A phenylalanine on one of the target's helices, with a tyrosine and leucines for neighbors, is the landmark of this site. The target is a carboxymuconolactone decarboxylase-like domain-containing protein from Burkholderiaceae, and the binder is a 66-residue minibinder with three helices. Every structure and outcome here is computed, and none has been tested by experiment.

Target sequence: MQAALSRTLDARTRERIALAVSEVNGCQYCISAHTYLGHYFLKLIPEEMTLNRAGRSLDPEAEAAVKFARSVSISRGRVETAELSNVRASGYSDAQIVEIIALCAEVFLTNLLANVFEIKPDFLKM

Starting binder: DDEEERRKALFWYFFFSRIYARMSDDDDEDDKKLKKFAEKAIEYADAILNGEETDMSIGDIFFEVV

This is the structural model for those sequences.
């Protein structure tokens, strides 16, 4: 994903989205992995990540992105017009919105892989 | 068993390749540690997929980077 005219999503918001999408898709390994990565590398606290799994965030701008990503994942892209308007109003450019959507798809790929192959939620044991 | 290990390695390869590809040079120094870990995790997974011996586990790599 490239956002040549504006900055890309920050790493924390990408992990927030990954948690929300993984929760929607029921991938426990991915939830565990993203929880460890978010906590140890990106300074996300447990309260924040619990909210992220529910499509929320303590950060209002990030919350709009995470909520949108959750809705995209649940509906498989059939979001309401108001939802798209809301993420725009929260300050996300169309390029960033495309990035959110792309991330939903990429996380879904890894969720599917982990679920199909029955990867155990024992992240650090590998 | 070896098949499960290969499946995990393949998953790790894809999982961390996507994380690595999305990291920006503009990320702060702590976020760059995640990029470093992802790179090493990809190398680890690649070694397993190619039948190479590894001298560190993914957990060892995690704690070394953190």
């Amino acid at each position: 994903m490239q956002a040549a005219l504006s900055r890309t999503l920050d790493a924390r918001t990408r992990e927030r989205i990954a948690l929300a999408v993984s929760e929607v898709n029921g991938c426990q390994y991915c939830i565990s992995a993203h929880t460890y990565l978010g906590h140890y590398f990106l300074k996300l606290i447990p309260e924040e990540m619990t909210l992220n799994r529910a499509g929320r965030s303590l950060d209002p701008e990030a919350e709009a992105a995470v909520k949108f990503a959750r809705s995209v994942s649940i509906s498989r892209g059939r979001v309401e017009t108001a939802e798209l308007s809301n993420v725009r109003a929260s300050g996300y450019s169309d390029a960033q919105i495309v990035e959110i959507i792309a991330l939903c798809a990429e996380v879904f790929l890894t969720n599917l892989l982990a679920n199909v192959f029955e990867i155990k939620p024992d992240f650090l044991k590998m | 068993d070896d098949e499960e290990e290969r499946r995990k390695a393949l998953f790790w390869y894809f999982f961390f390749s996507r994380i690595y590809a999305r990291m920006s040079d503009d990320d702060d120094e702590d976020d760059k540690k995640l990029k470093k870990f992802a790179e090493k995790a990809i190398e680890y997974a690649d070694a397993i997929l190619n039948g190479e011996e590894t001298d560190m586990s993914i957990g060892d790599i995690f704690f070394e980077v953190v």

Each mutant is built on the best design so far and compared with it, and its mutations carry forward only if it comes out ahead.

If R to D at position 22 goes into the binder, is the complex more or less stable? Prediction: more stable. In this binder loop, arginine forms salt bridges with the target's E99 and E106 but also sits close to its positively charged R14. Aspartate makes no steady contact, while the binder's I19 gains a backbone hydrogen bond to R14 and touches the target's H34 and V107. Removing a bulky side chain may let I19 settle in. This mutant becomes the best design so far.

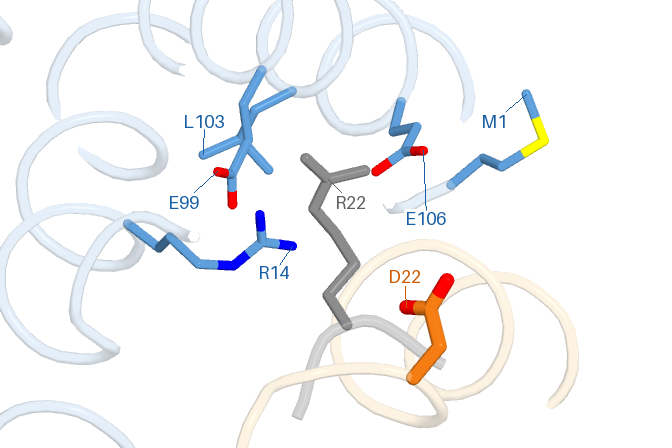
R to D at position 22 with the target's R14, E99, L103 and E106, showing the old side chain in gray, the new one in orange and target residues in blue. In every panel, a dashed line is a polar contact in that particular model; some don't hold up in repeat predictions, and the text doesn't count them.

Would skipping F to W at position 63 mean missing a better binder? Prediction: yes, it binds better. The phenylalanine, on the binder's third helix, has no steady contact here. Tryptophan lies against the target's Y40 and L124, probably because its larger ring system can reach them, and the binder's V66 also meets Y40. W63 joins D22 in the best design so far.

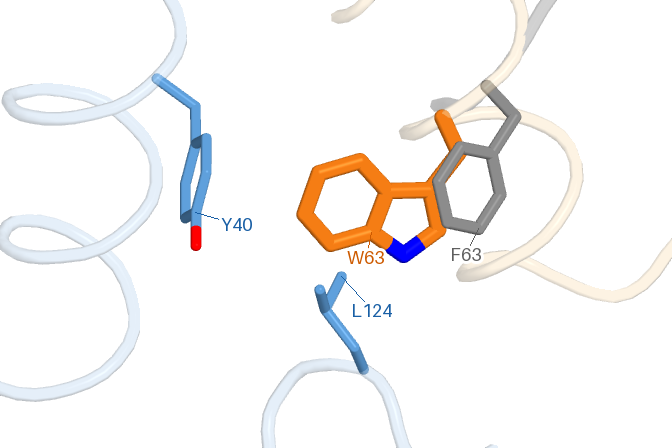
F to W at position 63, with the target's Y40 and L124.

Do E to K at position 39 and G to K at position 59 together compromise binding? Prediction: yes, they do. Position 39, on the second helix, makes no steady contact either way. At 59, on the third, glycine grazes the target's L124, and lysine only brushes L124, K125 and M126. Added positive charge near K125 may be unwelcome, but the two mutations cannot be judged separately.

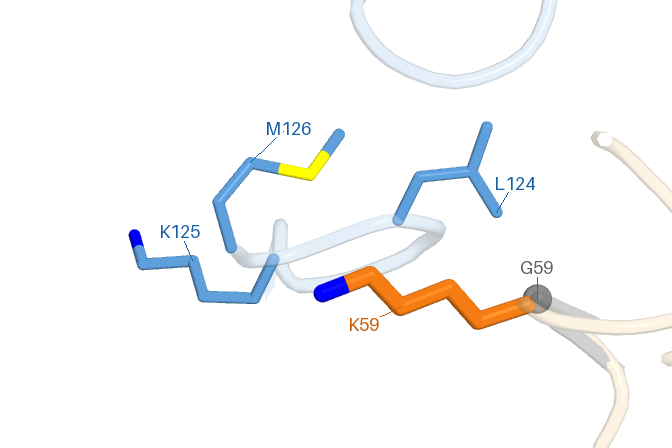
G to K at position 59, with the target's L124, K125 and M126.

Where does I to F at position 58 land relative to the best design so far? Prediction: on par. On the third helix, isoleucine touches the target's L124 and M126, while phenylalanine touches F123 and L124. This looks like an even trade of hydrophobic contacts, and I58 stays.

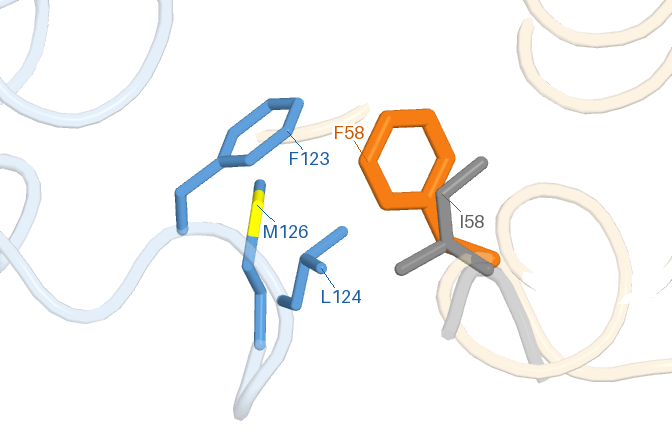
I to F at position 58, with the target's F123, L124 and M126.

Does F to V at position 14 make this a weaker binder? Prediction: no, binding is about the same. Both side chains reach from the first helix to the target's L113, so a small hydrophobic group seems sufficient. The binder's I19 loses its contacts with the target's R14 and V107 at no apparent net cost, a reason for caution when that loss turns up elsewhere. F14 stays.

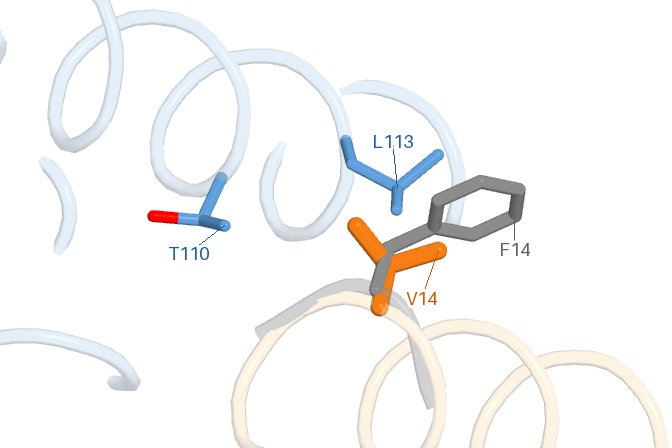
F to V at position 14, with the target's T110 and L113.

With S to Y at position 24 and W to Q at position 63, is the complex more or less stable? Prediction: much less stable. Loop position 24 has no steady target contact before or after. Glutamine at 63 gives up tryptophan's hold on the target's Y40 and L124, and the binder's Y20 loses its hydrogen bond to the target's H34. Either mutation could be responsible.

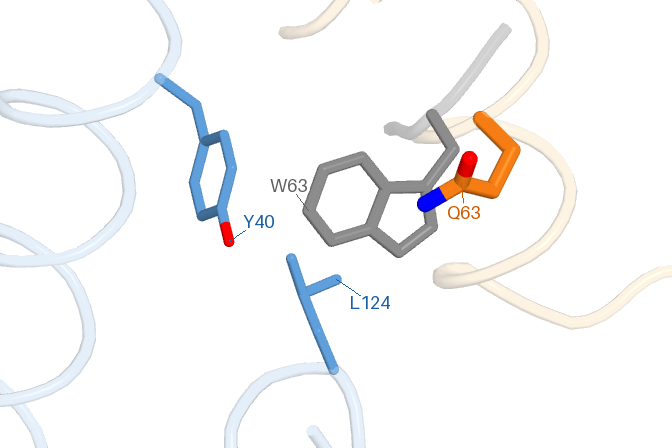
W to Q at position 63, with the target's Y40 and L124.

Would leaving out G to W at position 59 mean missing a better binder? Prediction: no, binding declines. Where glycine only skims the target's L124, tryptophan meets Y36, D122, F123 and M126 and hydrogen bonds to the D122 backbone. Those gains do not explain the result. A large side chain here may disturb the wider fit, which would also be consistent with the lysine mutant.

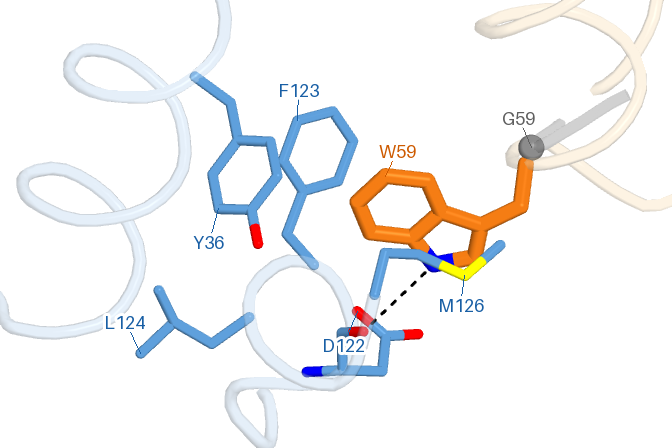
G to W at position 59, with the target's Y36, D122, F123, L124 and M126.

Does K to R at position 8 compromise binding? Prediction: yes. Lysine, on the first helix, rests against the target's I119 and M126, while arginine keeps only I119. The binder's W12 also loses a hydrogen bond to the target's Y29. The charge is the same, so the shape of the side chain is the likelier cause.

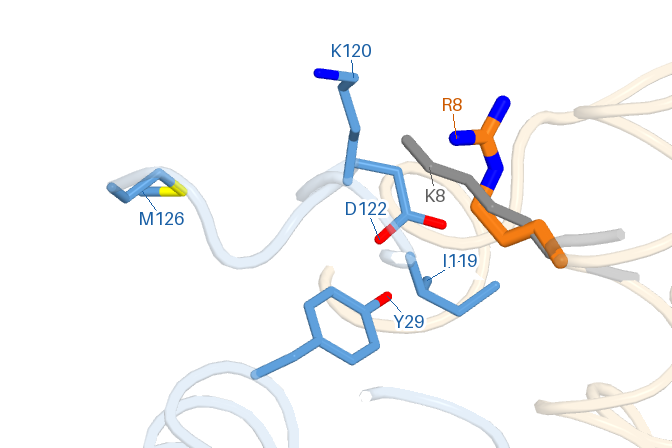
K to R at position 8, with the target's Y29, I119, D122 and M126.

Where does W to I at position 63 land against the best design so far? Prediction: far below it. Isoleucine makes no steady contact where tryptophan meets the target's Y40 and L124. With only one mutation in play, this suggests that being hydrophobic is not enough, and that position 63 needs reach and a broad face.

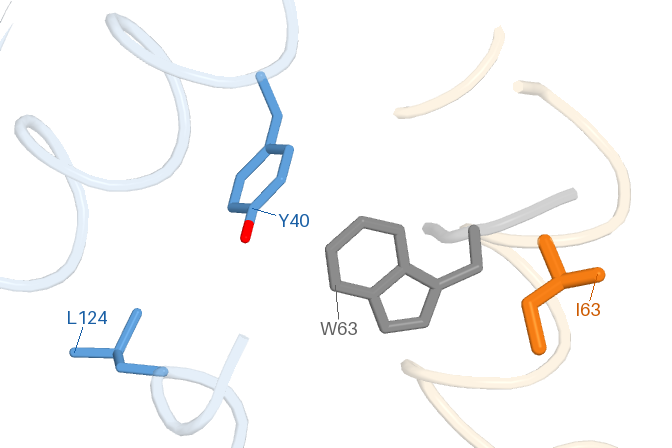
W to I at position 63, with the target's Y40 and L124.

Does D to W at position 22 weaken the binder? Prediction: yes, it binds more weakly. In the best design so far, the aspartate forms a salt bridge with the target's R7. Tryptophan instead spreads over the target's R14, E99, A102, L103 and E106, hydrogen bonding to E106, while the binder's I19 loses its bond to R14. Arginine occupied much the same patch, so bulk here seems to cost more than its contacts return.

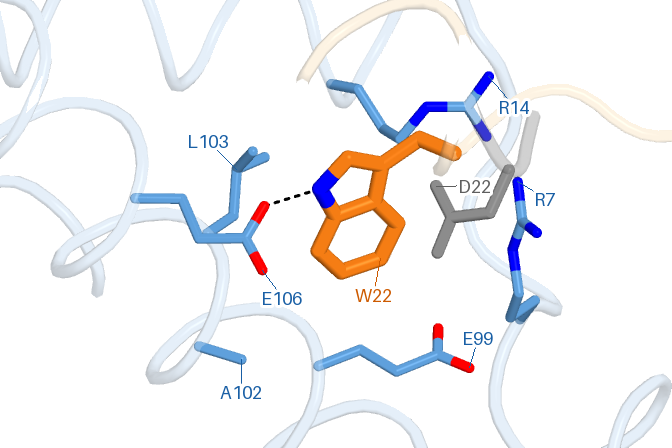
D to W at position 22, with the target's R7, R14, E99, L103 and E106.

If S to L at position 24 goes in, is the complex more or less stable? Prediction: much less stable. Neither residue makes steady contact with the target, so direct contacts offer no explanation. As in the mutant carrying tyrosine here, the binder's Y20 loses its hydrogen bond to the target's H34. A small polar serine may help the loop keep its shape.

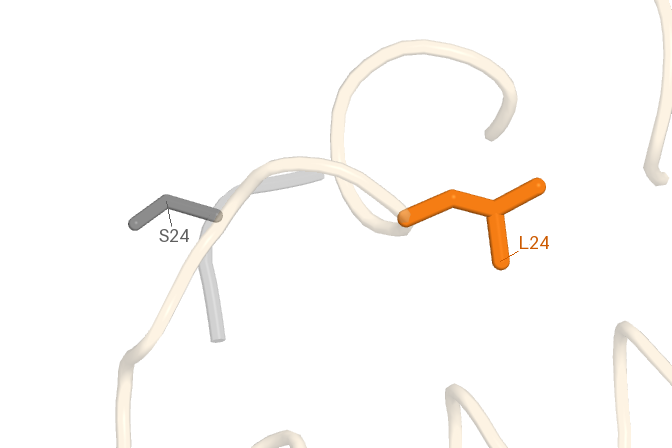
S to L at position 24, with the old binder laid onto the new pose and no target residue close enough to draw.

Would passing over R to M at position 7 with W to K at position 63 mean missing a better binder? Prediction: no, binding declines sharply. On the first helix, methionine touches the target's F117 just as arginine does. Lysine at 63 loses the target's Y40 and L124, and the binder's F62 and V66 each give up a contact with that patch. Given the isoleucine result, losing W63 is the likelier cause, though the pair leaves this open.

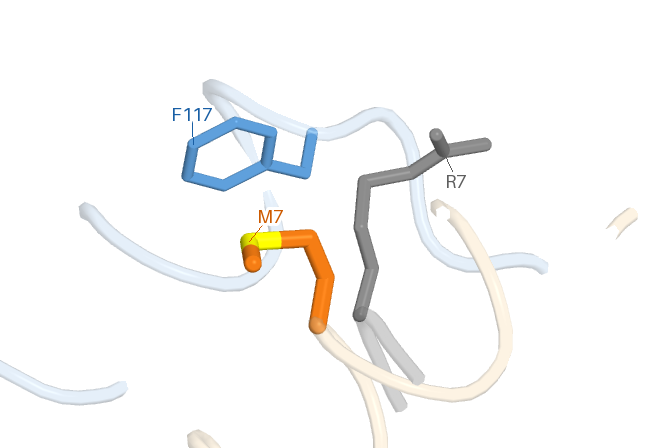
R to M at position 7, with the target's F117.

Does Y to E at position 20 compromise binding? Prediction: yes, it does. This first-helix tyrosine hydrogen bonds to the target's E15 and H34 and leans against H34 and L37. Glutamate keeps none of that. It has no ring to offer, and its negative charge is presumably a poor match for E15.

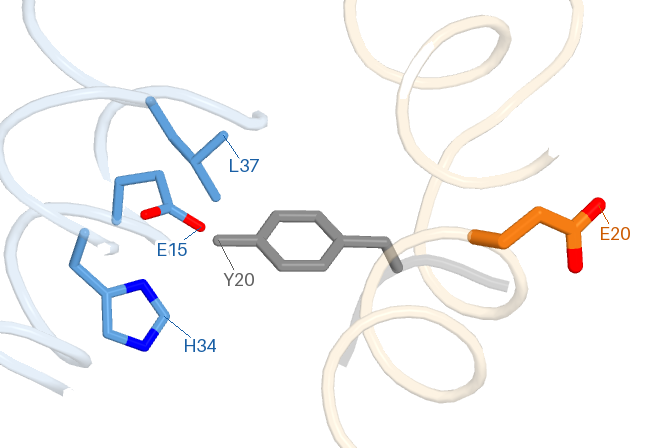
Y to E at position 20, with the target's E15, H34 and L37.

Where does the mutant with I to W at position 19 and L to V at position 34 land? Prediction: far below the best design so far. Isoleucine at 19 touches the target's V107 and makes a backbone hydrogen bond to R14, whereas tryptophan merely grazes E15, and the binder's Y20 loses both its hydrogen bonds. On the second helix, leucine at 34 meets the target's L37, F41 and L42, but valine reaches only F41. One side chain may be too large and the other too short, with the blame unresolved.

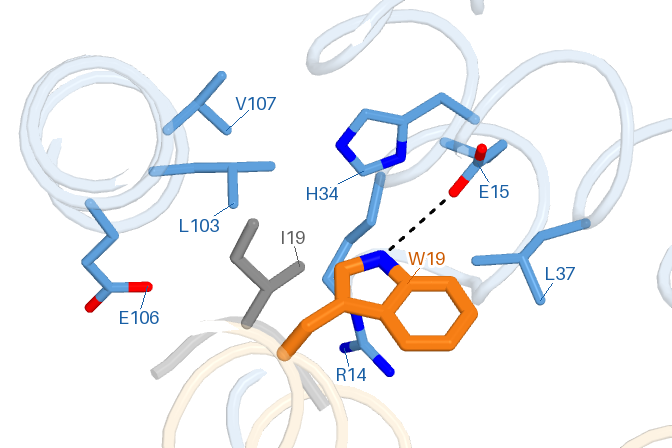
I to W at position 19, with the target's R14, E15, H34, L37 and V107.

Does L to D at position 34 make this a weaker binder? Prediction: yes, far weaker. Leucine nestles among the target's L37, F41 and L42. With aspartate, the binder's placement is too uncertain for contacts to be read. Burying a charge among hydrophobic side chains is usually costly, and that is a plausible cause.

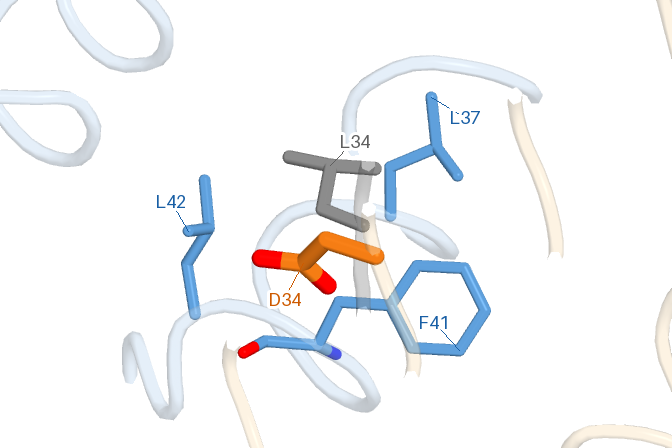
L to D at position 34, with the target's L37, F41 and L42.

With D to E at position 28 and F to L at position 62, is the complex more or less stable? Prediction: less stable. The loop aspartate at 28 forms a salt bridge with the target's R12, which glutamate hardly touches. On the third helix, F62 meets the target's Y36, Y40, F41, F123 and L124, while leucine retains only Y36 and F41. Both mutations shed contacts, so either may contribute.

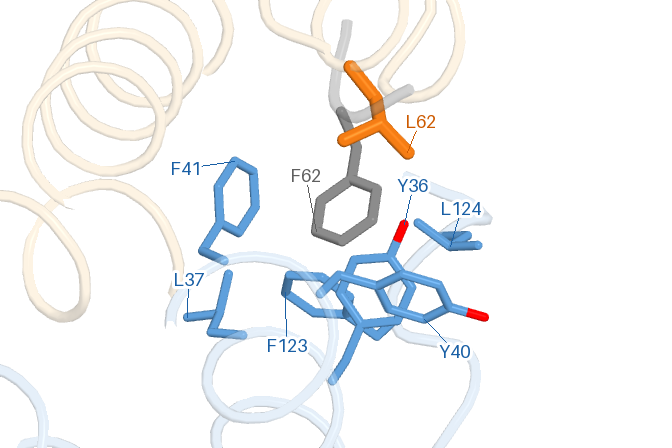
F to L at position 62, with the target's Y36, Y40, F41, F123 and L124.

Would skipping F to L at position 11 with F to K at position 62 mean missing a better binder? Prediction: no, binding declines sharply. Leucine at 11, on the first helix, keeps the target's Y29, T110 and A114 and trades C30 for I119. Lysine at 62 leaves the aromatic cluster, only skimming the target's Y36 and M126, and the binder shifts its pose. The charge at 62 looks the likelier problem, but it is not tested alone.

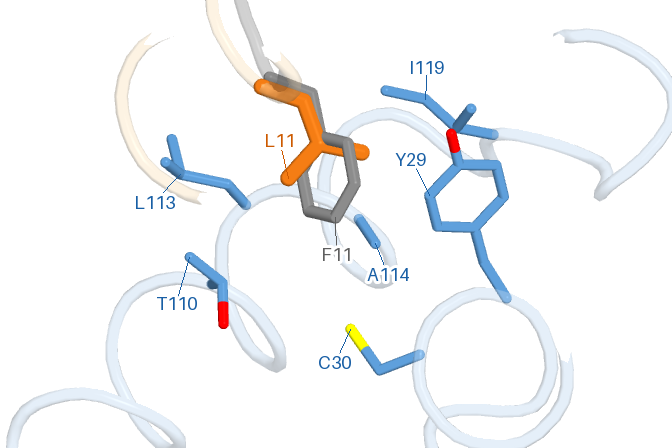
F to L at position 11, with the target's Y29, C30, T110, A114 and I119.

Do R to Q at position 7 and R to L at position 18 together compromise binding? Prediction: no, they strengthen it. Both sit on the first helix and keep their target partners, F117 for position 7 and E106 and L109 for position 18. R18 has no salt bridge to lose in the best design so far, and leucine may suit L109 better, but the contacts do not show which mutation helps. Both carry forward.

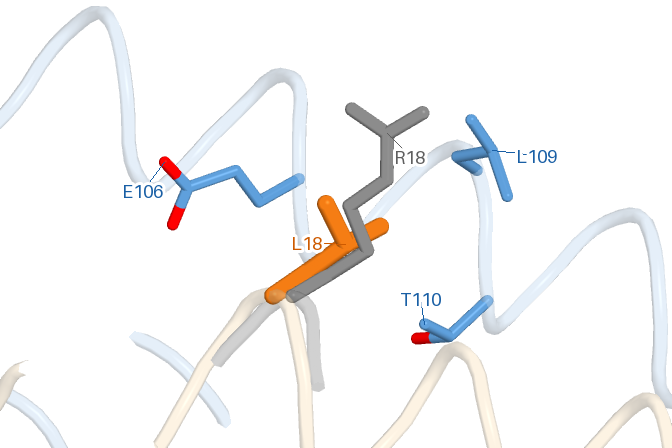
R to L at position 18, with the target's E106, L109 and T110.

Where does W to I at position 12 land relative to the best design so far? Prediction: below it. Both residues touch the target's M126 from the first helix, so the local contacts leave the drop unexplained. The binder's L18 and I19 lose contacts farther along, hinting that tryptophan's bulk helps seat the helix. W12 stays.

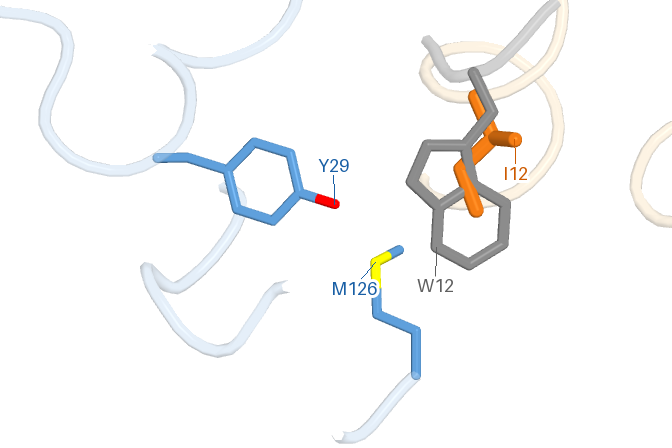
W to I at position 12, with the target's Y29 and M126.

The best design overall carries R to Q at position 7, R to L at position 18, R to D at position 22 and F to W at position 63. It is predicted to bind far better than the starting design, and its interface is modelled with confidence.

Final binder: DDEEERQKALFWYFFFSLIYADMSDDDDEDDKKLKKFAEKAIEYADAILNGEETDMSIGDIFWEVV

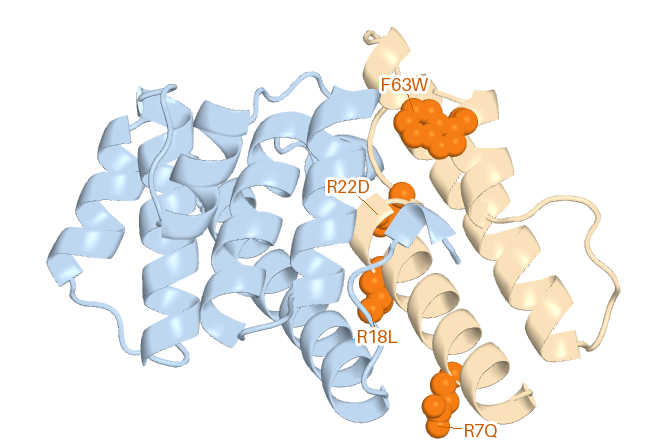
The whole final complex, with the target in pale blue, the binder in pale orange and the side chains that differ from the start as orange spheres.

So what does this target want? The predictions favor broad hydrophobic cover of its L37, Y40, F41, F123 and L124. On the binder, that means tryptophan at 63 and leucine at 34, and probably phenylalanine at 62, which is changed only in pairs. The binder's F37, V65 and V66 complete this patch but are never varied.

Along the binder's first helix, F11 and F15 cover the target around Y29, A33 and T110, though neither is tested alone. The predictions favor lysine at 8, tryptophan at 12 and a tyrosine at 20 that can hydrogen bond to the target's E15 and H34, along with Q7 and L18 as a pair. Position 14 tolerates a smaller hydrophobic residue, and position 58 an aromatic one. At the rim, the binder's D28, D30 and D31 pair with the target's R12 and K43.

The predictions argue against charge in the hydrophobic patch, against giving up the ring at 63, and against bulk at 22, 24 and 59, where aspartate, serine and glycine fare best. Large side chains at 22 and 59 can add contacts and still lower predicted binding.